# Substitutions in a nanobody against tetracycline repressor protein class H

The target was tetracycline repressor protein class H, from Actinomycetaceae.

Target sequence: MNTVLTGRRAGLSRELIVKQAVQLSAISGVEGWSVRDIARELGVVPSVIYHYFPNKEAICDAVVDRVCVGIEVPDPDLEWKAWFRAMAHNLRPALLAYPGITDRFARGKFNEQFLPMIDGAWVKLQELSLHYPERFETN

Starting nanobody sequence: QVQLVESGGGLVRTGGSLRLSCAASGSISSNMLFKWYRQAPGLQREWIATIAFRGFVAYASSVEGRFTGSRENEETVYLYLNNLEPEDTAVYYCEVVDYIEKESYWGQGTQVTVSS

Predicted starting complex, target first:
């Protein structure tokens, strides 16, 4: 009979759960695993995971936060095309390594840590609007 | 290492307006965000707005349209409180969060009181 781990065991933590979810995300994408998959890899039942996270979405948010930490926002003095190219370059390693991040961004799922990136993009769009007002005002 | 001072609170009648300010001492980087919160007596602290380094502002739905955040410079942000109601009575707090160094700094708050 296999012993099922319950509750808080030595070594189990929010950090360990997120680390395991990061590993699964590299294989199956950020949303491509289940809480059961994490529990199986850690040798616990799914209810133990829910003591640390209210749902799968919270774990997905934590995965994205962890794998995107430290991504730099480009020099604000860059021309808008160069700025967006540099931003895409800075994001690219995470987007390639962890399928599903782009899909989450497209659905508007941004954690607060991404506000600096949004802030930089907002400035560049304002600069573009000033140079090509007909393009933004009529569209 | 950042120290924050909020100011601009006071007593105002229903329908009135106030401008709060938050001034930082120390070095503020582009990865730091200014955040406004409020806490009414006996309630949990409520997030109100986040002001990014270059002026992008995100608002809580409860205050959108009535409150406006803005940035004067790298060290100072404002929160314009308009059409105030008694339910807006609270201590208003400023936080600066550094998402790179994972550090958070808080001011001591400024009281806003809205009379009927």

Residues are numbered sequentially along each chain, not by an antibody scheme. Nothing was measured experimentally, so all structures and binding effects are computational predictions.

## Threonine, glycine, glycine and glutamate in place of Ser30, Leu33, Ala52 and Tyr99

In the binder's CDR1, Ser30 grazed the target's Pro116, while Leu33 rested against Leu115 and Pro116. Ala52 in CDR2 touched the target's Asp119, and Tyr99 in CDR3 hydrogen-bonded to Glu112 and lay against Gln113.

This mutant showed reduced predicted binding and could not be placed reliably on the target. The glycines removed nonpolar surface, and the glutamate may have repelled Glu112, but the four effects could not be separated. The starting sequence remained the parent.

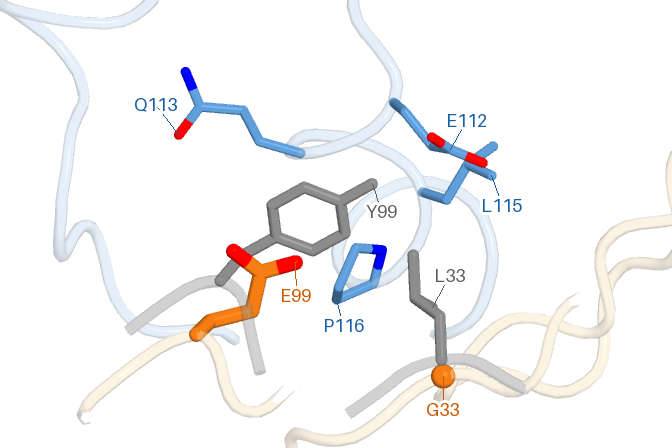
Glutamate in place of Tyr99 and glycine in place of Leu33, overlaid on the parent's pose near Glu112, Gln113, Leu115 and Pro116, with old side chains gray, new ones orange and target residues blue. In every panel, a dashed line is a polar contact in that particular model; the description keeps to bonds found in a majority of the models.

## Tyrosine, isoleucine, phenylalanine and glutamate in place of Ser30, Phe53, Arg54 and Tyr99

The binder's Ser30 and Phe53 only brushed the target, at Pro116 and Asp119 respectively. Arg54 in CDR2 lay against Asp119 and Val123 and made a backbone hydrogen bond to Asp119, while Tyr99 bonded to Glu112.

Together these substitutions impaired predicted binding, left the pose uncertain and were dropped. Glutamate at position 99 was shared with the previous mutant, which made charge repulsion a suspect, although neither mutant isolated it.

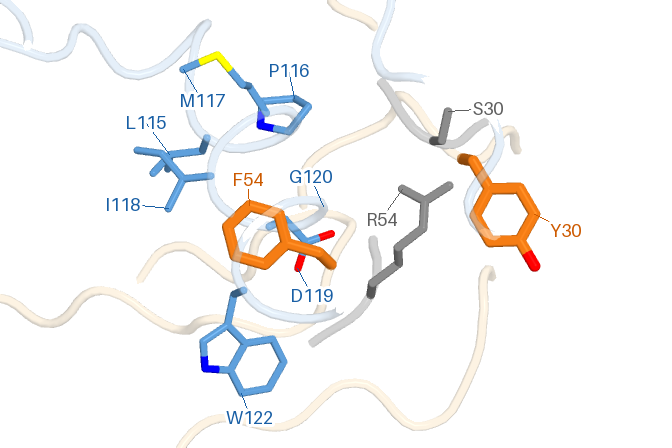
Phenylalanine in place of Arg54 and tyrosine in place of Ser30, overlaid on the parent's pose beside the target stretch from Leu115 to Trp122.

## Valine in place of Ala58

Ala58, in the binder's CDR2, had no consistent contact with the target.

With valine there, predicted binding rose. The new side chain reached the target's Leu115, and its two extra methyl groups probably helped bury that hydrophobic helix residue. This mutant became the parent sequence.

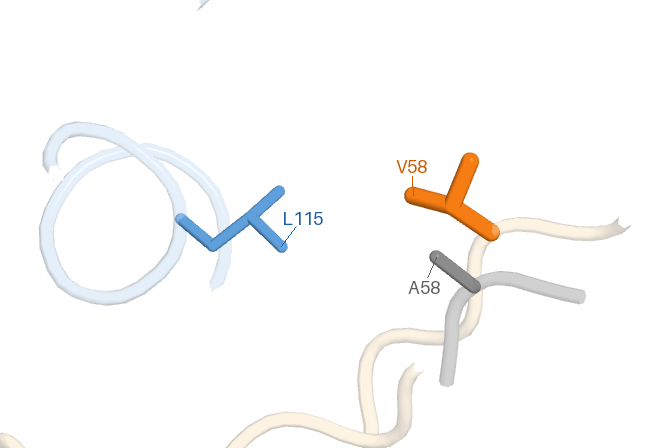
Valine in place of Ala58, with the target's Leu115.

## Isoleucine in place of Leu33

In the new parent, the binder's Leu33 touched the target's Glu112, Leu115 and Pro116.

Isoleucine left the modelled hold on the target looser, and leucine was kept. Ile33 reached only Leu115, and the binder's Val58 lost its own contact with that residue. Isoleucine has the same atoms as leucine but branches nearer the backbone, so shape probably mattered as well as hydrophobicity.

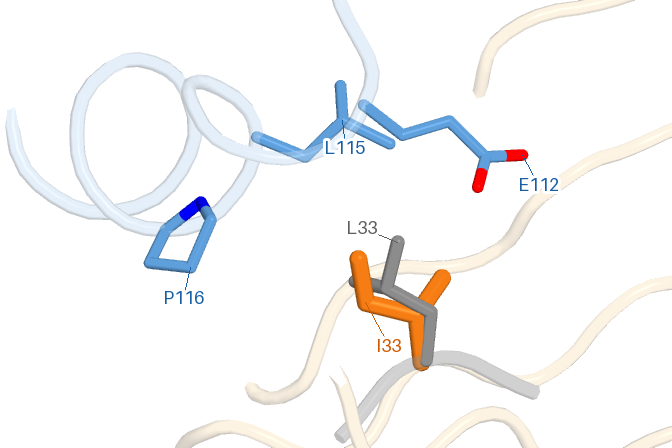
Isoleucine in place of Leu33, with the target's Glu112, Leu115 and Pro116.

## Arginine in place of Phe56

The binder's Phe56, in CDR2, nestled against the target's Leu115, Ile118, Asp119 and Trp122, and made a backbone hydrogen bond to Asp119.

The predicted affinity with arginine trailed far behind that of the parent sequence, which was retained. No dependable pose emerged. Although Asp119 offered an opposite charge, the patch was mostly hydrophobic, and a flexible, charged side chain probably could not replace the phenyl ring.

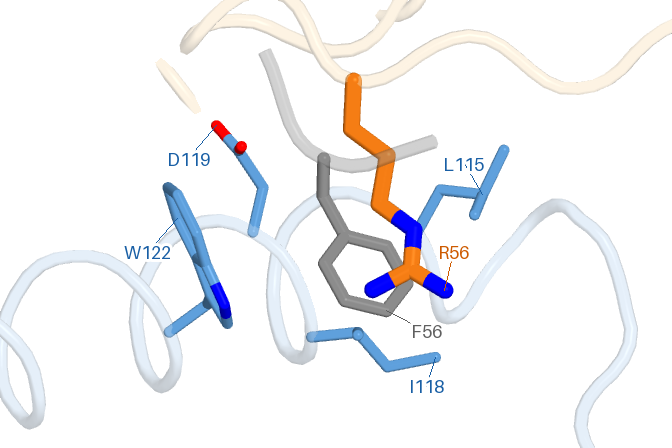
Arginine in place of Phe56, with the target's Leu115, Ile118, Asp119 and Trp122.

## Glycine, isoleucine, leucine and isoleucine in place of Ser30, Thr50, Phe53 and Val58

The binder's Ser30 and Phe53 were marginal contacts. Thr50 in CDR2 hydrogen-bonded to the target's Glu112 and, like Val58, touched Leu115.

The mutant showed reduced predicted binding, had no well-defined position on the target and was set aside. Isoleucine lacks threonine's hydroxyl, so losing the bond to Glu112 was one plausible cost, though any of the other substitutions could have contributed.

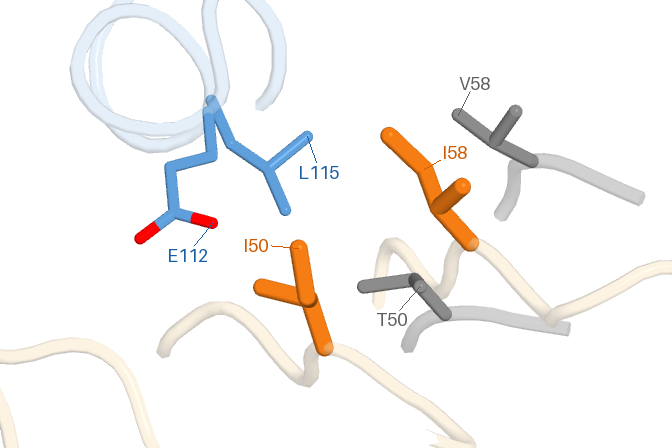
Isoleucine in place of both Thr50 and Val58, with the target's Glu112 and Leu115.

## Proline in place of Phe56

The binder's Phe56 covered the target's Leu115, Ile118 and Trp122, besides its backbone bond to Asp119.

Proline severely impaired predicted binding, leaving the pose unresolved, and was not kept. It is nonpolar but short, restricts the backbone and has no amide hydrogen to donate. As with arginine, losing the aromatic ring was a likely cause, perhaps compounded here by a distorted loop.

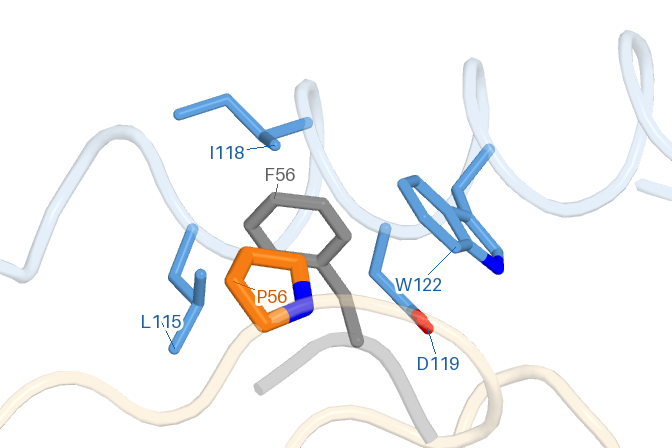
Proline in place of Phe56, with the target's Leu115, Ile118, Asp119 and Trp122.

## Threonine in place of Ser30

The binder's Ser30 sat at the edge of the interface, just within reach of the target's Pro116.

Given threonine, predicted binding stayed about level, and the parent sequence stood. Thr30 made the same glancing contact, so one added methyl group apparently reached nothing new.

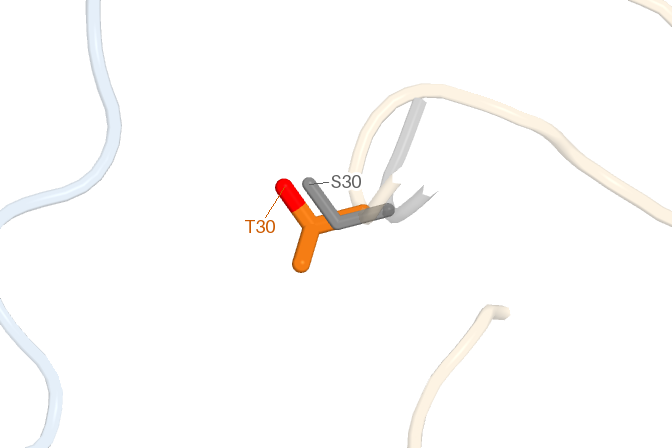
Threonine in place of Ser30, with no target residue near enough to be drawn.

## Lysine in place of Ala52

The small side chain of the binder's Ala52 lay directly against the target's Asp119.

Lysine left the predicted grip much looser, and alanine stayed. A salt bridge might have seemed possible, but the mutant found no reliable pose. The likely explanation was that this position sat too close to the helix to accommodate a long side chain.

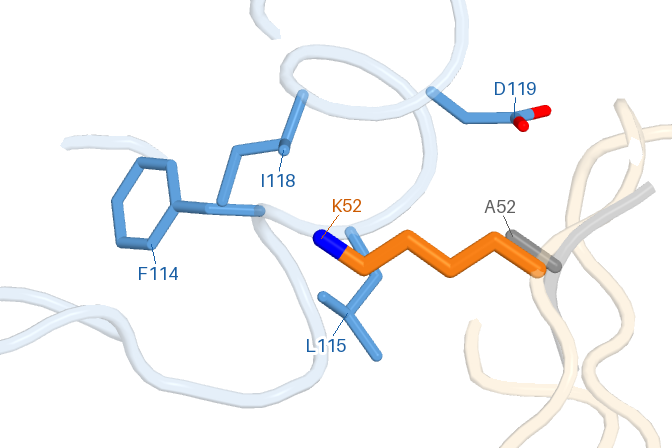
Lysine in place of Ala52, overlaid on the parent's pose near the target's Phe114, Leu115, Ile118 and Asp119.

## Valine in place of Leu33

The binder's Leu33 spanned the target's Glu112, Leu115 and Pro116.

The computed affinity with valine fell short of the parent's, so it was not adopted. Val33 scarcely reached Leu115, and Val58 again lost that contact. The binder's Phe53 gained a backbone hydrogen bond to Asp119, evidently too little to compensate. Like isoleucine, valine branches near the backbone and seemed to lack leucine's reach.

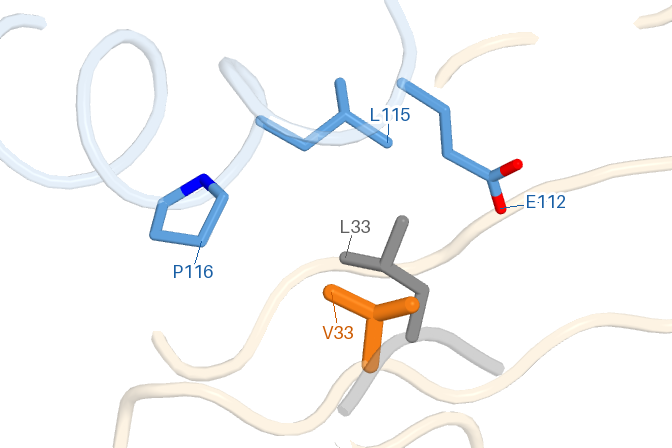
Valine in place of Leu33, with the target's Glu112, Leu115 and Pro116.

## Lysine in place of Leu33

The binder's Leu33 had two nonpolar neighbours on the target, Leu115 and Pro116, and one acidic one, Glu112.

The lysine mutant showed greatly reduced predicted binding, could not be placed with confidence and was discarded. Lysine had the length, but burying its charge beside the nonpolar residues probably cost more than Glu112 could repay.

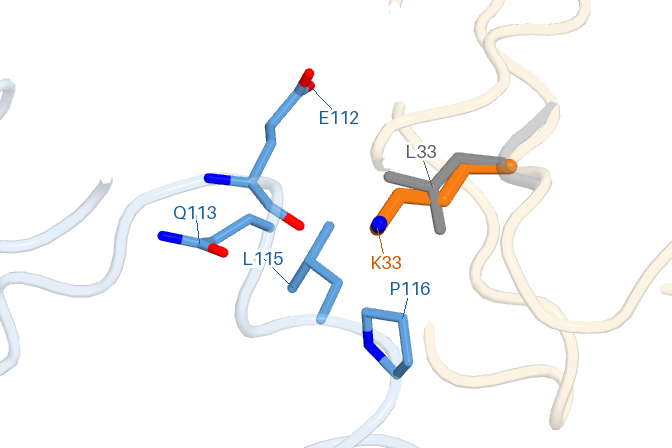
Lysine in place of Leu33, overlaid on the parent's pose near the target's Glu112, Gln113, Leu115 and Pro116.

## Tryptophan, asparagine, tryptophan and histidine in place of Ser30, Thr50, Phe56 and Tyr99

The binder's Thr50 and Tyr99 both hydrogen-bonded to the target's Glu112. Phe56 occupied the patch around Trp122, and Ser30 skimmed Pro116.

This combination badly impaired predicted binding, gave no settled pose and was not carried forward. It altered two partners of Glu112 while enlarging the ring at position 56. Disturbed hydrogen bonds or crowding could each have been responsible.

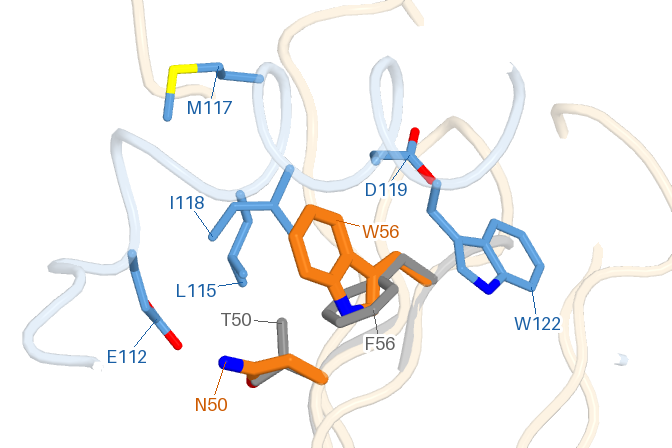
Tryptophan in place of Phe56 and asparagine in place of Thr50, overlaid on the parent's pose near the target's Glu112, Leu115, Asp119 and Trp122.

## Tyrosine in place of Lys35

Lys35, at the end of the binder's CDR1, formed a salt bridge with the target's Glu112.

With tyrosine, predicted binding dropped steeply and the pose became uncertain, so lysine was retained. Tyrosine can donate a hydrogen bond but cannot balance a negative charge. The result suggested that Glu112 needed its positive partner, though the ring's bulk may also have interfered.

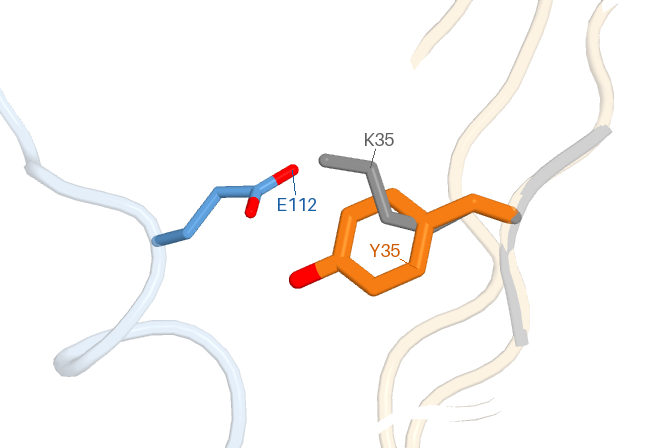
Tyrosine in place of Lys35, overlaid on the parent's pose near the target's Glu112.

## Tyrosine in place of Thr50

The binder's Thr50 offered a hydrogen bond to the target's Glu112 and nonpolar contact to Leu115.

Tyrosine left the modelled hold far weaker, with no trustworthy pose, and the parent was unchanged. Both residues carry a hydroxyl, but tyrosine holds it much farther out. Threonine's compact shape probably let it serve both target residues without crowding them.

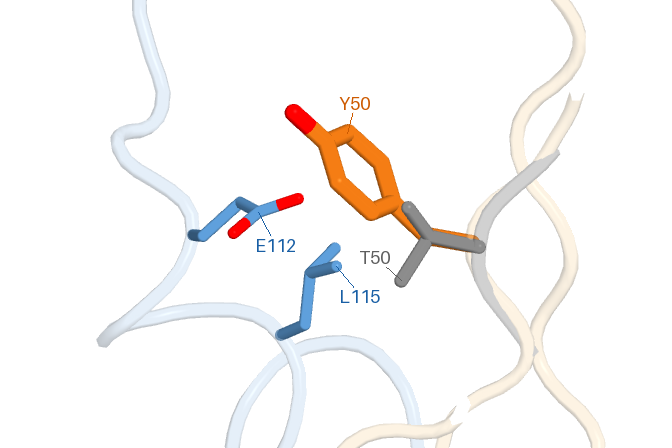
Tyrosine in place of Thr50, overlaid on the parent's pose near the target's Glu112 and Leu115.

## Serine in place of Arg54

The binder's Arg54 lay along the target's Asp119 and Val123. It made a backbone hydrogen bond to Asp119 but no salt bridge.

The predicted affinity with serine far exceeded that of the parent, and this mutant became the new parent sequence. Ser54 kept the backbone bond, added another hydrogen bond to Asp119 and touched Trp122.

The pose also shifted. The binder's Asn31 met the target's Pro76, and Thr50 and the framework residue Trp47 settled against Glu112. Meanwhile Leu33 withdrew from Glu112 and Leu115, and Lys35 no longer pressed as closely on Glu112. A short hydroxyl side chain probably suited Asp119 better and allowed the binder to reseat.

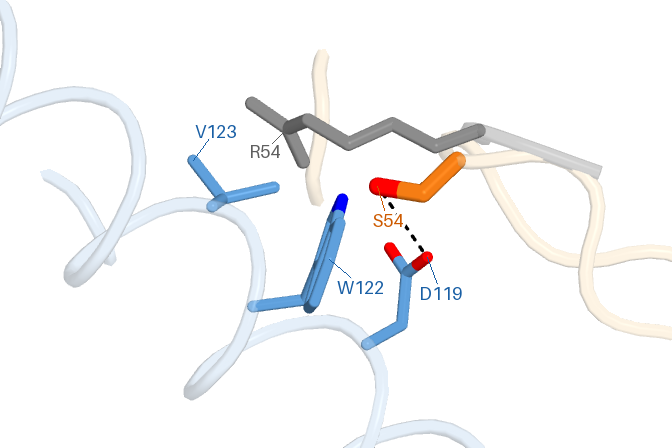
Serine in place of Arg54, with the earlier binder overlaid on the new pose near the target's Asp119, Trp122 and Val123.

## Arginine, serine, tyrosine and leucine in place of Ser30, Asn31, Phe53 and Ile100

In the shifted pose, the binder's Ser30 brushed the target's Pro76 and Asp119, and Asn31 touched Pro76. Phe53 made a backbone hydrogen bond to Asp119, while Ile100 in CDR3 rested on Asp75 and Pro76.

This mutant showed improved predicted binding and became the parent sequence. Arg30 formed salt bridges with the target's Asp77 and Glu127, hydrogen-bonded to the backbone of Pro76 and lay against Pro76 and Val123, though it also approached the positively charged Lys124. Ser31 and Tyr53 preserved their predecessors' contacts, Leu100 kept only Asp75, and Leu33 drew back from Pro116. Arginine's reach to two acidic residues was an attractive explanation, but it was never tested alone.

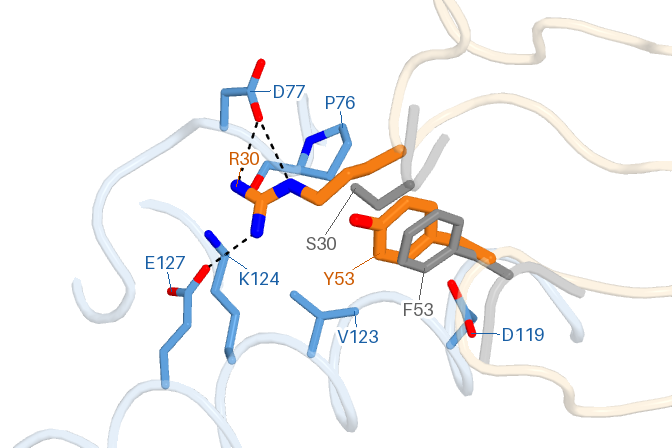
Arginine in place of Ser30 and tyrosine in place of Phe53, with the target's Pro76, Asp77, Asp119, Val123, Lys124 and Glu127.

## Tryptophan, tyrosine, phenylalanine and tyrosine in place of Arg30, Leu33, Thr50 and Phe56

The binder's Arg30 bridged the target's Asp77 and Glu127, while Leu33 now only grazed Pro116. Thr50 bonded to Glu112, and Phe56 lay against Leu115, Asp119 and Trp122.

These substitutions sharply impaired predicted binding, gave no convincing pose and were rejected. They removed Arg30's charge and Thr50's hydroxyl while adding bulk at every site, so no single cause could be assigned.

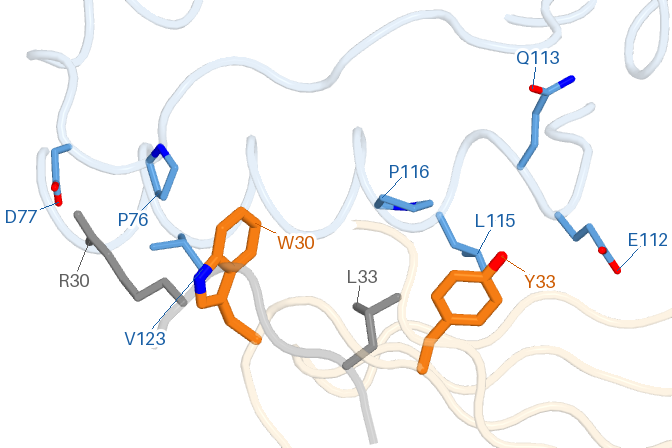
Tryptophan in place of Arg30 and tyrosine in place of Leu33, with target residues including Pro76, Asp77, Pro116 and Val123.

## What this target wants from a binder

The best design carried Arg30, Ser31, Tyr53, Ser54, Val58 and Leu100 as its changes. Its predicted binding was far better than that of the starting nanobody, and its interface was modelled with confidence.

Final sequence: QVQLVESGGGLVRTGGSLRLSCAASGSISRSMLFKWYRQAPGLQREWIATIAYSGFVVYASSVEGRFTGSRENEETVYLYLNNLEPEDTAVYYCEVVDYLEKESYWGQGTQVTVSS

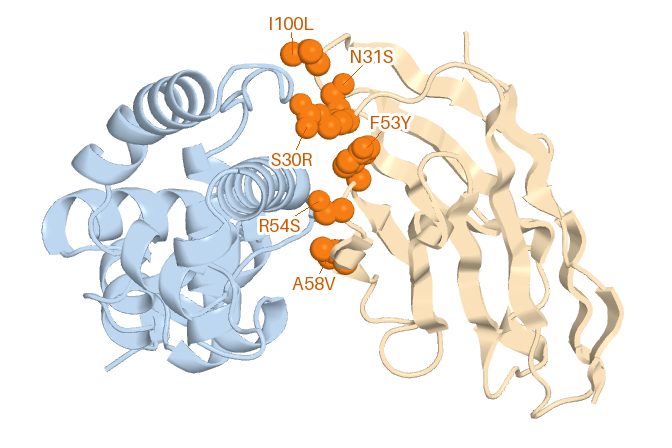
The whole final complex, with the target pale blue, the binder pale orange and side chains that differ from the start shown as orange spheres.

The predictions favored a binder centred on the target's helical face from Glu112 to Trp122. Glu112 was best met by a positive charge at binder position 35 and a compact hydroxyl side chain at 50, with Trp47 alongside. Asp119 suited a small residue at 52, backbone hydrogen bonds from 53 and 54, and serine at 54, the most favorable single substitution. Leu115 and Trp122 called for nonpolar cover from phenylalanine at 56, helped at Leu115 by valine at 58. Leucine was preferred at 33, although its single substitutions were all tested before the pose shifted.

At the rim, the best model paired the binder's Arg30 with Asp77 and Glu127, and Lys102 with Glu72. Ser31, Tyr99 and Leu100 rested on the target's loop from Val73 to Pro76, with Tyr99 also touching Pro116. None of these contacts was tested in isolation.

The predictions argued against lysine at 33 or 52, tyrosine at 35 or 50, and arginine or proline at 56. A nearby acidic residue did not by itself justify a positive charge, which appeared to help only where it had room and displaced no hydrophobic contact.